The target is the Co2+/Mg2+ efflux protein ApaG from Planctomycetota.

Target sequence: MQSSPPASSRRPACRGSESTSNGFRIAVFPTYLPDHSDPEARQFIFGYRIRIANESQITAQLLLRHWTIVDAHGRGNEVQGEGVVGQQPILRPGQSFEYSSFCPLPTAWGTMEGHYVFQREGDESIFEVPIARFYLVAPTETN

Starting binder sequence: EKVRVRIYPDGFVEVQFGEDDVTEEDLFNAFMDAVSENPNLSLKKFKLFWKLLKQFWREYKKEKQ

Predicted structure:
């Protein structure tokens, strides 16, 4: 049945995401962190870096963030909070903000997605900027 | 400010590196500031977060080259 060994050794890897909404670009760069993980204990640790770039002509302040995290069994977890890294950064046209964090999963893969809530300078109107789904994937082959 | 670290009660850590060069001492001082705001942080989480922060710092330095 499985007599074609070479192709089966290729393993899926984390898959980042990138999207733009209201002129704000969100790019996410995830990676599996094997040195911090313990698969026998069902602890899979993923790092991710996010770049938030204001490609619009307006200035806005990041106020809130919202995450939906889903493991391989479809079990979800919601994370909400004010700002990022203890800040509510104000991004002028052309400015960007970058930060890193991690996500533990009880399964070898899962997903993250969400949005930021921004407020425009001037009229103080509110808008959401989606964080497109990205994939957290640990290799399953041992050796 | 060269680096900012935030620890959350839910057991997460975030880091933002500024445009200046960041030394390990800068990172540790930022980490300890975050720890001081989270007095119930377990030793296990303390060790994990410090290791994670150093890895993020090494990748940050690599990208600046």
């Amino acid at each position: 049945m499985q007599s074609s060994p070479p192709a089966s050794s290729r393993r899926p890897a984390c898959r980042g995401s990138e999207s733009t909404s209201n002129g704000f670009r969100i790019a996410v760069f995830p990676t599996y962190l094997p040195d911090h993980s313990d698969p026998e204990a069902r602890q899979f640790i993923f790092g991710y870096r996010i770049r938030i770039a204001n490609e619009s002509q307006i200035t806005a302040q990041l106020l809130l963030r919202h995450w939906t995290i889903v493991d391989a069994h479809g079990r979800g977890n919601e994370v909400q909070g004010e700002g990022v890294v203890g800040q509510q950064p104000i991004l002028r046209p052309g400015q960007s903000f970058e930060y890193s964090s991690f996500c533990p999963l009880p399964t070898a893969w899962g997903t993250m997605e969400g949005h930021y809530v921004f407020q425009r300078e001037g009229d103080e109107s509110i808008f959401e900027v989606p964080i497109a789904r990205f994939y957290l994937v640990a290799p399953t082959e041992t050796n | 400010e060269k680096v900012r670290v935030r620890i959350y009660p839910d057991g997460f850590v975030e880091v933002q590196f500024g445009e200046d060069d960041v030394t390990e001492e800068d990172l540790f001082n930022a980490f300890m500031d975050a720890v001081s705001e989270n007095p119930n942080l377990s030793l296990k989480k303390f060790k994990l977060f410090w290791k994670l922060l150093k890895q993020f710092w090494r990748e940050y330095k690599k990208e600046k080259q």

All structures and outcomes here are computed predictions, and none is measured in an experiment.

## Trial 1: Position 52

Leu52, in the binder's second helix, rests against the target's His36 and Phe102. Is binding lost on changing leucine 52 to isoleucine?

No, it is predicted to be preserved. Isoleucine meets the same residues, probably because it offers an equal amount of nonpolar bulk in a different shape. The starting design remains the running best.

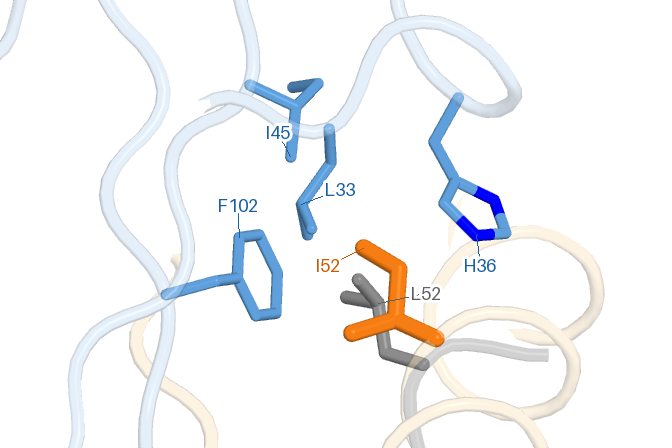
Leucine 52 to isoleucine, with the old side chain in gray, the new one in orange, and the target's Leu33, His36, Ile45 and Phe102 in blue. Only one of the repeated predictions is pictured each time, with dashes for its possible hydrogen bonds; the text follows the consensus of the predictions, so the two can differ.

## Trial 2: Position 56

On the same helix, the ring of Phe56 lies over the target's Gly47, Ser100 and Ser101. Does phenylalanine 56 to glycine weaken or strengthen binding?

It greatly weakens predicted binding and is dropped. The binder can no longer be placed on the target with confidence. These small target residues probably leave room that the ring fills, and glycine may also destabilize the helix.

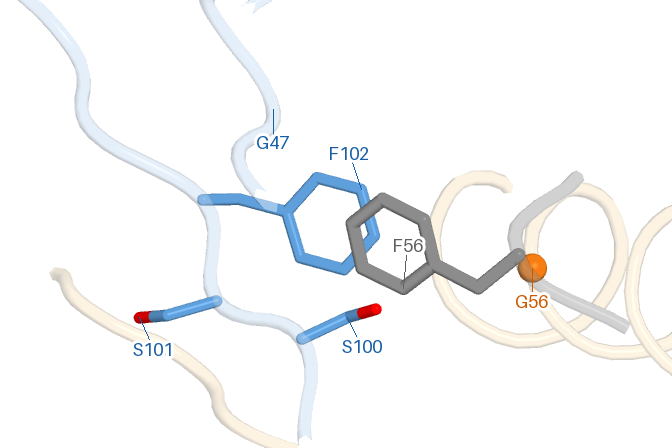
Phenylalanine 56 to glycine, beside the target's Gly47, Ser100, Ser101 and Phe102.

## Trial 3: Position 6

Arg6, in the binder's first strand, leans on the target's Val85 and Gly86. After the mutation of arginine 6 to lysine, does binding go down?

No, predicted binding goes up, and Lys6 joins the running best. Lysine keeps the positive charge and the same target neighbors, so the contacts do not explain the gain.

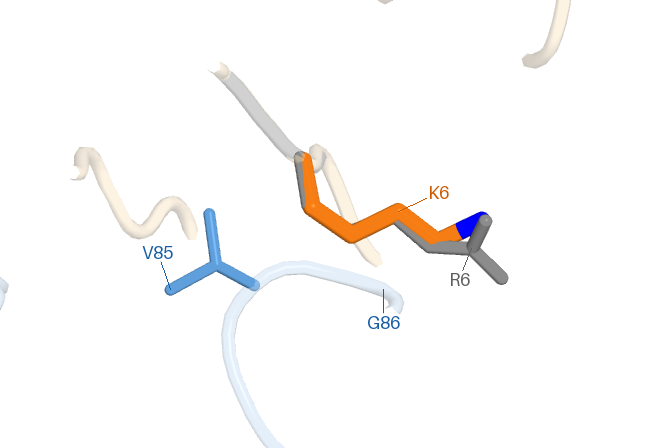
Arginine 6 to lysine, with the target's Val85 and Gly86.

## Trial 4: Position 56

The binder's Phe56 still covers the target's Gly47, Ser100 and Ser101. Is binding lost with phenylalanine 56 to leucine?

Yes, predicted binding declines sharply, so Phe56 stays. Leucine only grazes the target's Ser100. Elsewhere, binder Leu52 gains contact with target Ile45, and binder Tyr8 loses its hydrogen bond to target Arg65. Being nonpolar seems insufficient here, where a broad, flat ring may be needed to cover the target's strands.

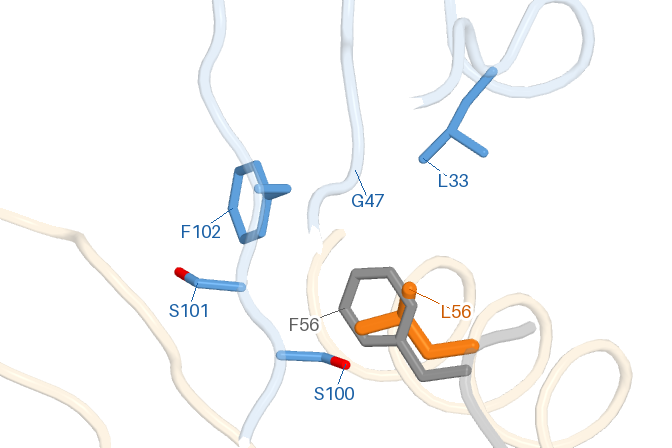
Phenylalanine 56 to leucine, near the target's Gly47, Ser100, Ser101 and Phe102.

## Trial 5: Position 56

Changing phenylalanine 56 to tyrosine adds a hydroxyl to the ring that sits on the target's Gly47, Ser100 and Ser101. Does this weaken or strengthen binding?

It weakens modelled binding severely, leaving no reliable bound arrangement, and Phe56 is kept. The hydroxyl may lack room or a hydrogen-bond partner. Together with glycine and leucine, this suggests a site closely matched to phenylalanine.

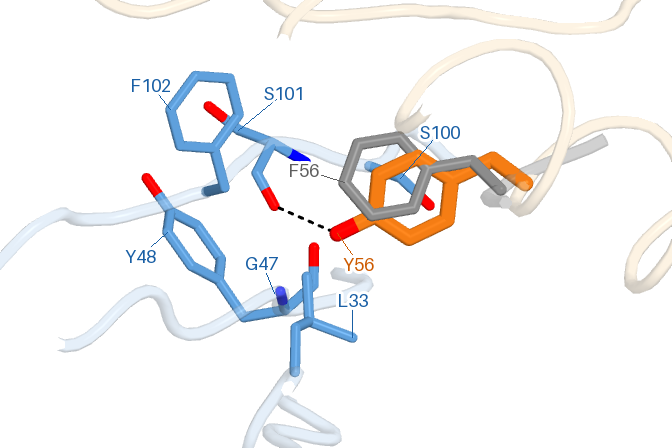
Phenylalanine 56 to tyrosine, among the target's Gly47, Tyr48, Ser100 and Ser101.

## Trial 6: Position 12

In the running best, Phe12 on the binder's second strand only brushes the target's Phe102. Does binding fall after the mutation of phenylalanine 12 to isoleucine?

No, it stays about level in the prediction. Isoleucine settles more closely against the target's Phe102, but that contact appears to add little. The mutation is not carried forward.

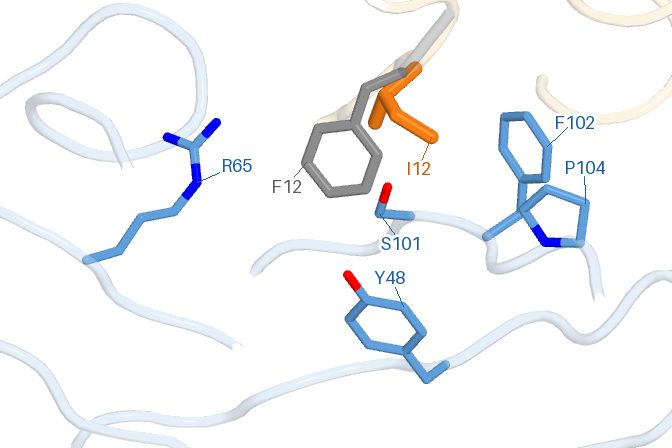
Phenylalanine 12 to isoleucine, with the target's Arg65, Ser101, Phe102 and Pro104.

## Trial 7: Position 15

Val15, also in the second strand, lies against the target's Ser100, and their backbones share a hydrogen bond. Is binding lost with valine 15 to threonine?

Yes, computed binding declines steeply, and Val15 stays. The backbone bond survives, but the packing against Ser100 disappears. Threonine has nearly the shape of valine with a hydroxyl in place of a methyl group, so the likely cost is polarity in a spot that suits a nonpolar side chain.

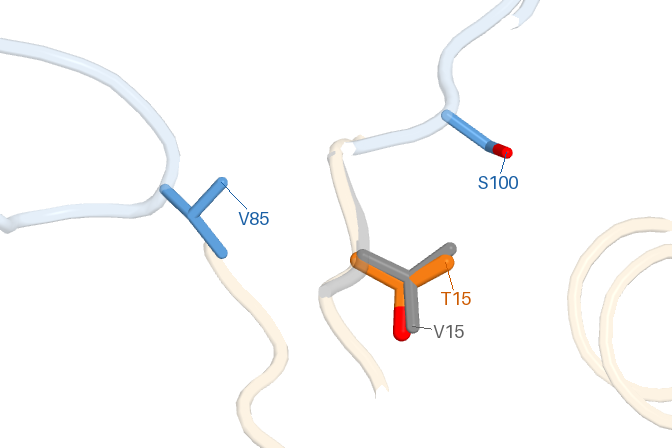
Valine 15 to threonine, with the target's Val85 and Ser100.

## Trial 8: Position 52

With Lys6 now in the binder, Leu52 still touches the target's His36 and Phe102. Does leucine 52 to isoleucine weaken or strengthen binding in this setting?

Neither, as predicted binding is steady. Isoleucine keeps the same partners, and the two side chains look interchangeable in this design. The running best retains Leu52.

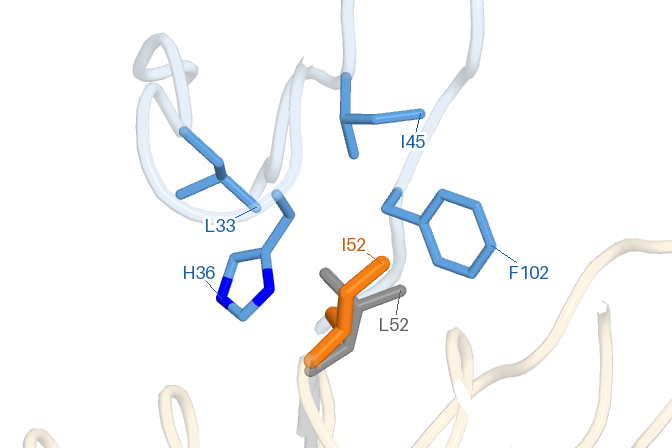
Leucine 52 to isoleucine, beside the target's Leu33, His36, Ile45 and Phe102.

## Trial 9: Positions 14, 44 and 52

Three mutations come together: glutamate 14 to isoleucine, lysine 44 to asparagine and leucine 52 to tryptophan. Glu14, in the binder's second strand, forms a salt bridge with the target's Arg65, hydrogen-bonds to the backbone of its Val85, and lies against its Val85, Tyr99 and Ser101. In the second helix, Lys44 has no lasting target contact, while Leu52 meets the target's His36 and Phe102. Does binding go down?

Yes, predicted binding goes far down, and all three are discarded. No dependable complex emerges. Isoleucine cannot replace glutamate's polar interactions, and tryptophan may crowd its site, but the blame cannot be assigned to any one mutation.

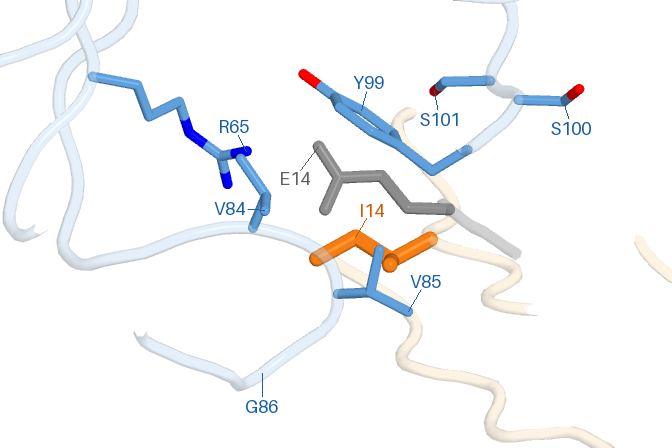
Glutamate 14 to isoleucine, with the variant overlaid on the earlier design's pose near the target's Arg65, Val85, Tyr99 and Ser101.

## Trial 10: Position 13

The binder's Val13 makes a backbone hydrogen bond to the target's Ser101 and rests on its Phe102. Is binding lost with valine 13 to leucine?

No, the prediction shows a gain, and Leu13 enters the running best. Both interactions persist, although binder Tyr8 loses its hydrogen bond to target Arg65. The longer side chain may fill the space beside Phe102 better, but no new contact confirms this.

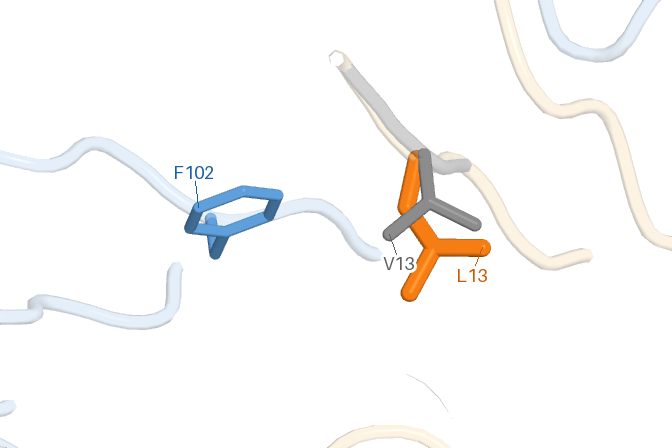
Valine 13 to leucine, next to the target's Phe102.

## Trial 11: Position 49

Phe49, in the binder's second helix, presses against the target's Phe102. Does phenylalanine 49 to valine weaken or strengthen binding?

It weakens predicted binding by a wide margin, so Phe49 stays. Valine makes no consistent target contact, probably because it is too short. Binder Tyr8 regains its hydrogen bond to target Arg65 but loses those to the backbone of target Val85 and Gly86, and binder Phe12 leaves target Val79. The ring may therefore help seat the whole binder.

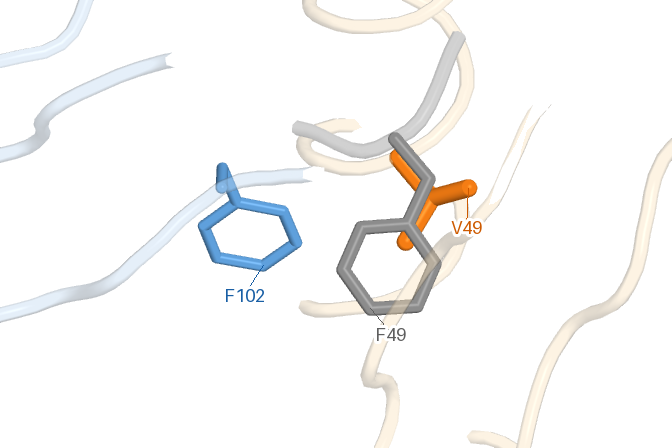
Phenylalanine 49 to valine, with the target's Phe102.

## Trial 12: Position 52

The running best now carries Lys6 and Leu13, and its Leu52 remains against the target's His36 and Phe102. After leucine 52 to isoleucine, does binding drop?

No, modelled binding rises, and Ile52 is carried forward. Its own partners are unchanged, while binder Phe12 picks up contact with target Ile69. This mutation was neutral before Leu13 arrived. Since positions 13 and 52 both touch the target's Phe102, the best shape at one plausibly depends on the other.

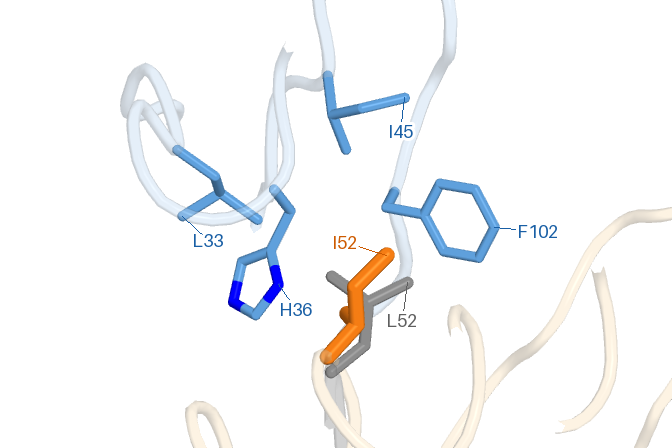
Leucine 52 to isoleucine, among the target's Leu33, His36, Ile45 and Phe102.

## Trial 13: Positions 12, 48 and 51

This trial combines phenylalanine 12 to glycine, leucine 48 to phenylalanine and lysine 51 to glycine. Binder Phe12 lies against the target's Ile69 and Val79. In the second helix, Leu48 skims the target's His36 and Gln43, and Lys51 just reaches that same histidine. Is binding lost?

No, it is predicted to improve, and all three join the running best. Phe48 nestles against the target's Ile45 and Phe102, Gly12 has no regular target contact, and Gly51 still only brushes His36. Binder Tyr8 loses its hydrogen bond to the backbone of target Gly86. The new nonpolar packing may outweigh the losses, but none of these mutations is tested alone.

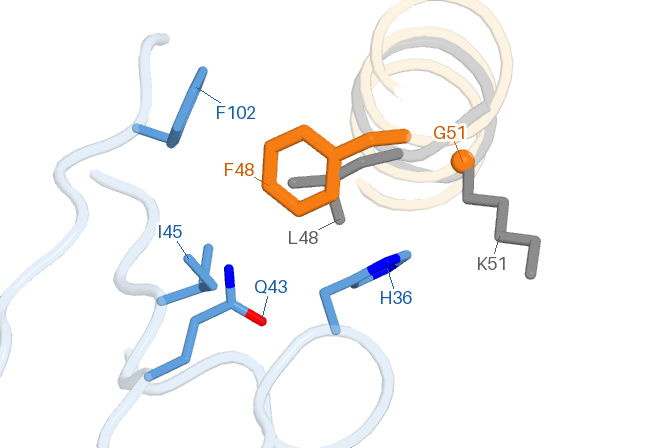
Leucine 48 to phenylalanine and lysine 51 to glycine, with the target's His36, Gln43, Ile45 and Phe102.

## Trial 14: Position 4

Arg4, in the binder's first strand, lies along the target's Val85 and Gln87. Does arginine 4 to serine weaken or strengthen binding?

Neither, since computed binding holds steady. Serine gives up that packing and forms a hydrogen bond to Gln87, perhaps a roughly even trade. The running best keeps Arg4.

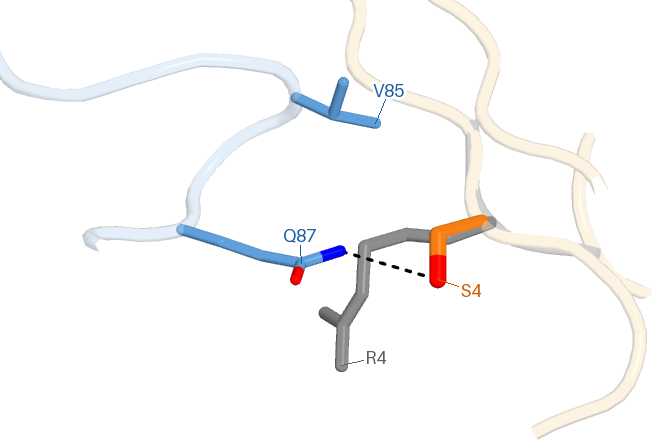
Arginine 4 to serine, beside the target's Val85 and Gln87.

## Trial 15: Position 5

Next along the strand, Val5 makes only glancing contact with the target's Val85. After valine 5 to histidine, does binding go down?

Yes, predicted binding falls a long way, and Val5 stays. Histidine touches Val85 just as lightly, so target contacts do not explain the loss. Valine may instead support the binder's own fold, which a larger, more polar ring could disturb.

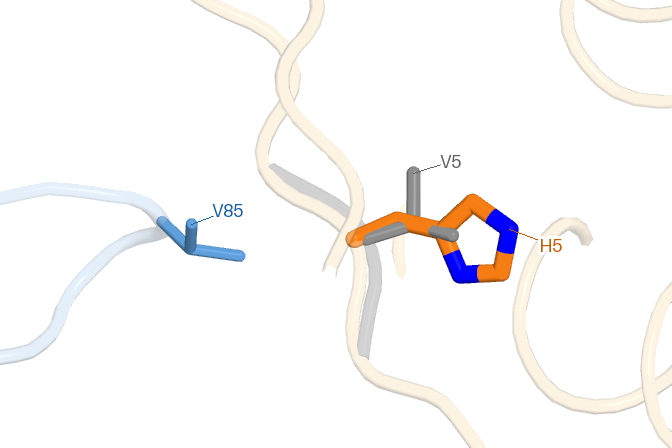
Valine 5 to histidine, near the target's Val85.

## Trial 16: Position 6

The binder's Lys6 rests on the target's Val85 and Gly86. Is binding lost with lysine 6 to tryptophan?

No, it is preserved in the prediction, and Lys6 stays. Tryptophan covers the same residues, and binder Arg4 gains a hydrogen bond to the backbone of target Val85. A positive charge thus seems unnecessary at position 6, and there appears to be room for bulk.

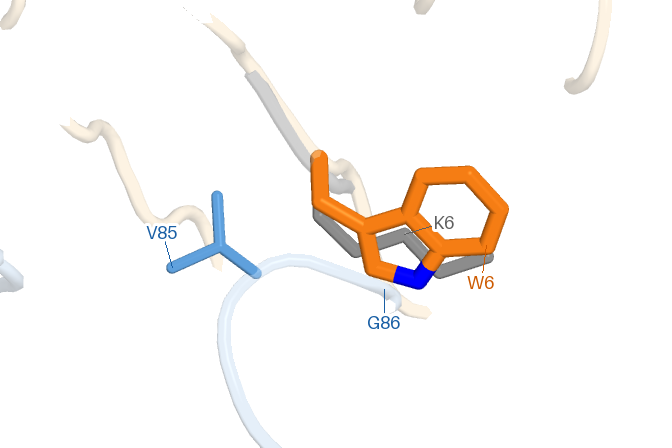
Lysine 6 to tryptophan, with the target's Val85 and Gly86.

## Trial 17: Position 63

Glu63, late in the binder's second helix, forms a salt bridge with the target's Arg49. Does glutamate 63 to alanine weaken or strengthen binding?

Neither, as predicted binding is about the same, and the running best keeps Glu63. Alanine loses the bridge and has no persistent target contact. The bridge may be worth little, as is common for charge pairs exposed to water.

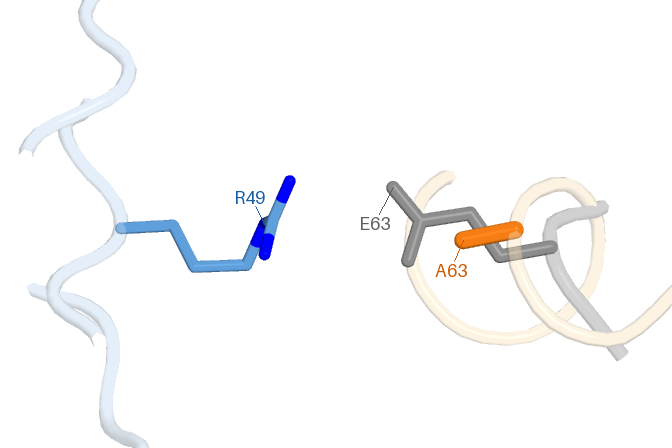
Glutamate 63 to alanine, with the target's Arg49.

## Trial 18: Position 15

The binder's Val15 still sits against the target's Ser100, with a hydrogen bond between their backbones. Does binding fall after valine 15 to isoleucine?

No, modelled binding stays level, and Val15 is retained. Unlike threonine, isoleucine preserves the packing as well as the bond. This supports the idea that nonpolar character matters more here than exact size.

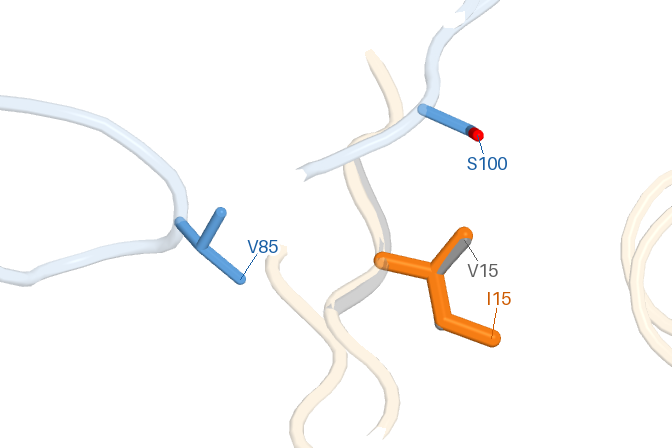
Valine 15 to isoleucine, beside the target's Val85 and Ser100.

## The overall best design

Final binder sequence: EKVRVKIYPDGGLEVQFGEDDVTEEDLFNAFMDAVSENPNLSLKKFKFFWGILKQFWREYKKEKQ

This design, reached in trial 13, is predicted to bind far better than the start. It carries arginine 6 to lysine, phenylalanine 12 to glycine, valine 13 to leucine, leucine 48 to phenylalanine, lysine 51 to glycine and leucine 52 to isoleucine.

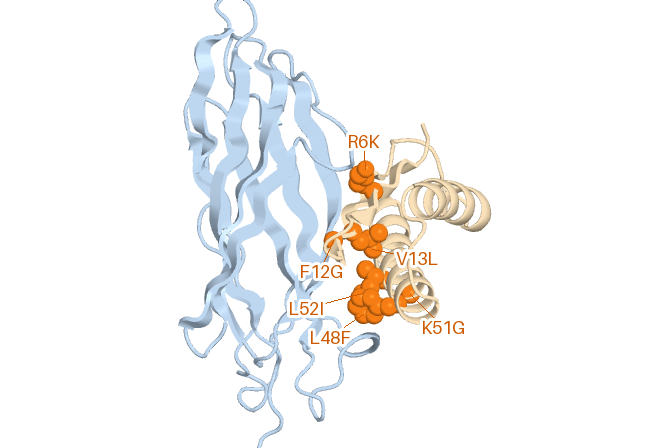
The whole final complex, with the target in pale blue, the binder in pale orange and the side chains that differ from the start as orange spheres.

## What this target wants from a binder

The predictions favor a binder strand that hydrogen-bonds through its backbone to the target's Ser100 and Ser101, with leucine at position 13 and valine or isoleucine at 15. Between them, Glu14 reaches the target's Arg65 and the backbone of its Val85, though the glutamate's contribution is never isolated.

They also favor nonpolar side chains gathered around the target's Phe102: the binder's Leu13, Phe49 and Ile52, along with Phe48, which arrives as part of a group. Ile52 helps only once Leu13 is present. Over the target's Gly47, Ser100 and Ser101, phenylalanine at binder position 56 is strongly preferred to every alternative tried.

Binder positions 4 and 6, facing the target's loop from Val85 to Gln87, accept quite different side chains, and the salt bridge from position 63 appears dispensable. The predictions argue against shrinking Phe49 or Phe56, adding a hydroxyl at 15 or 56, and putting histidine at 5, even though that position hardly meets the target.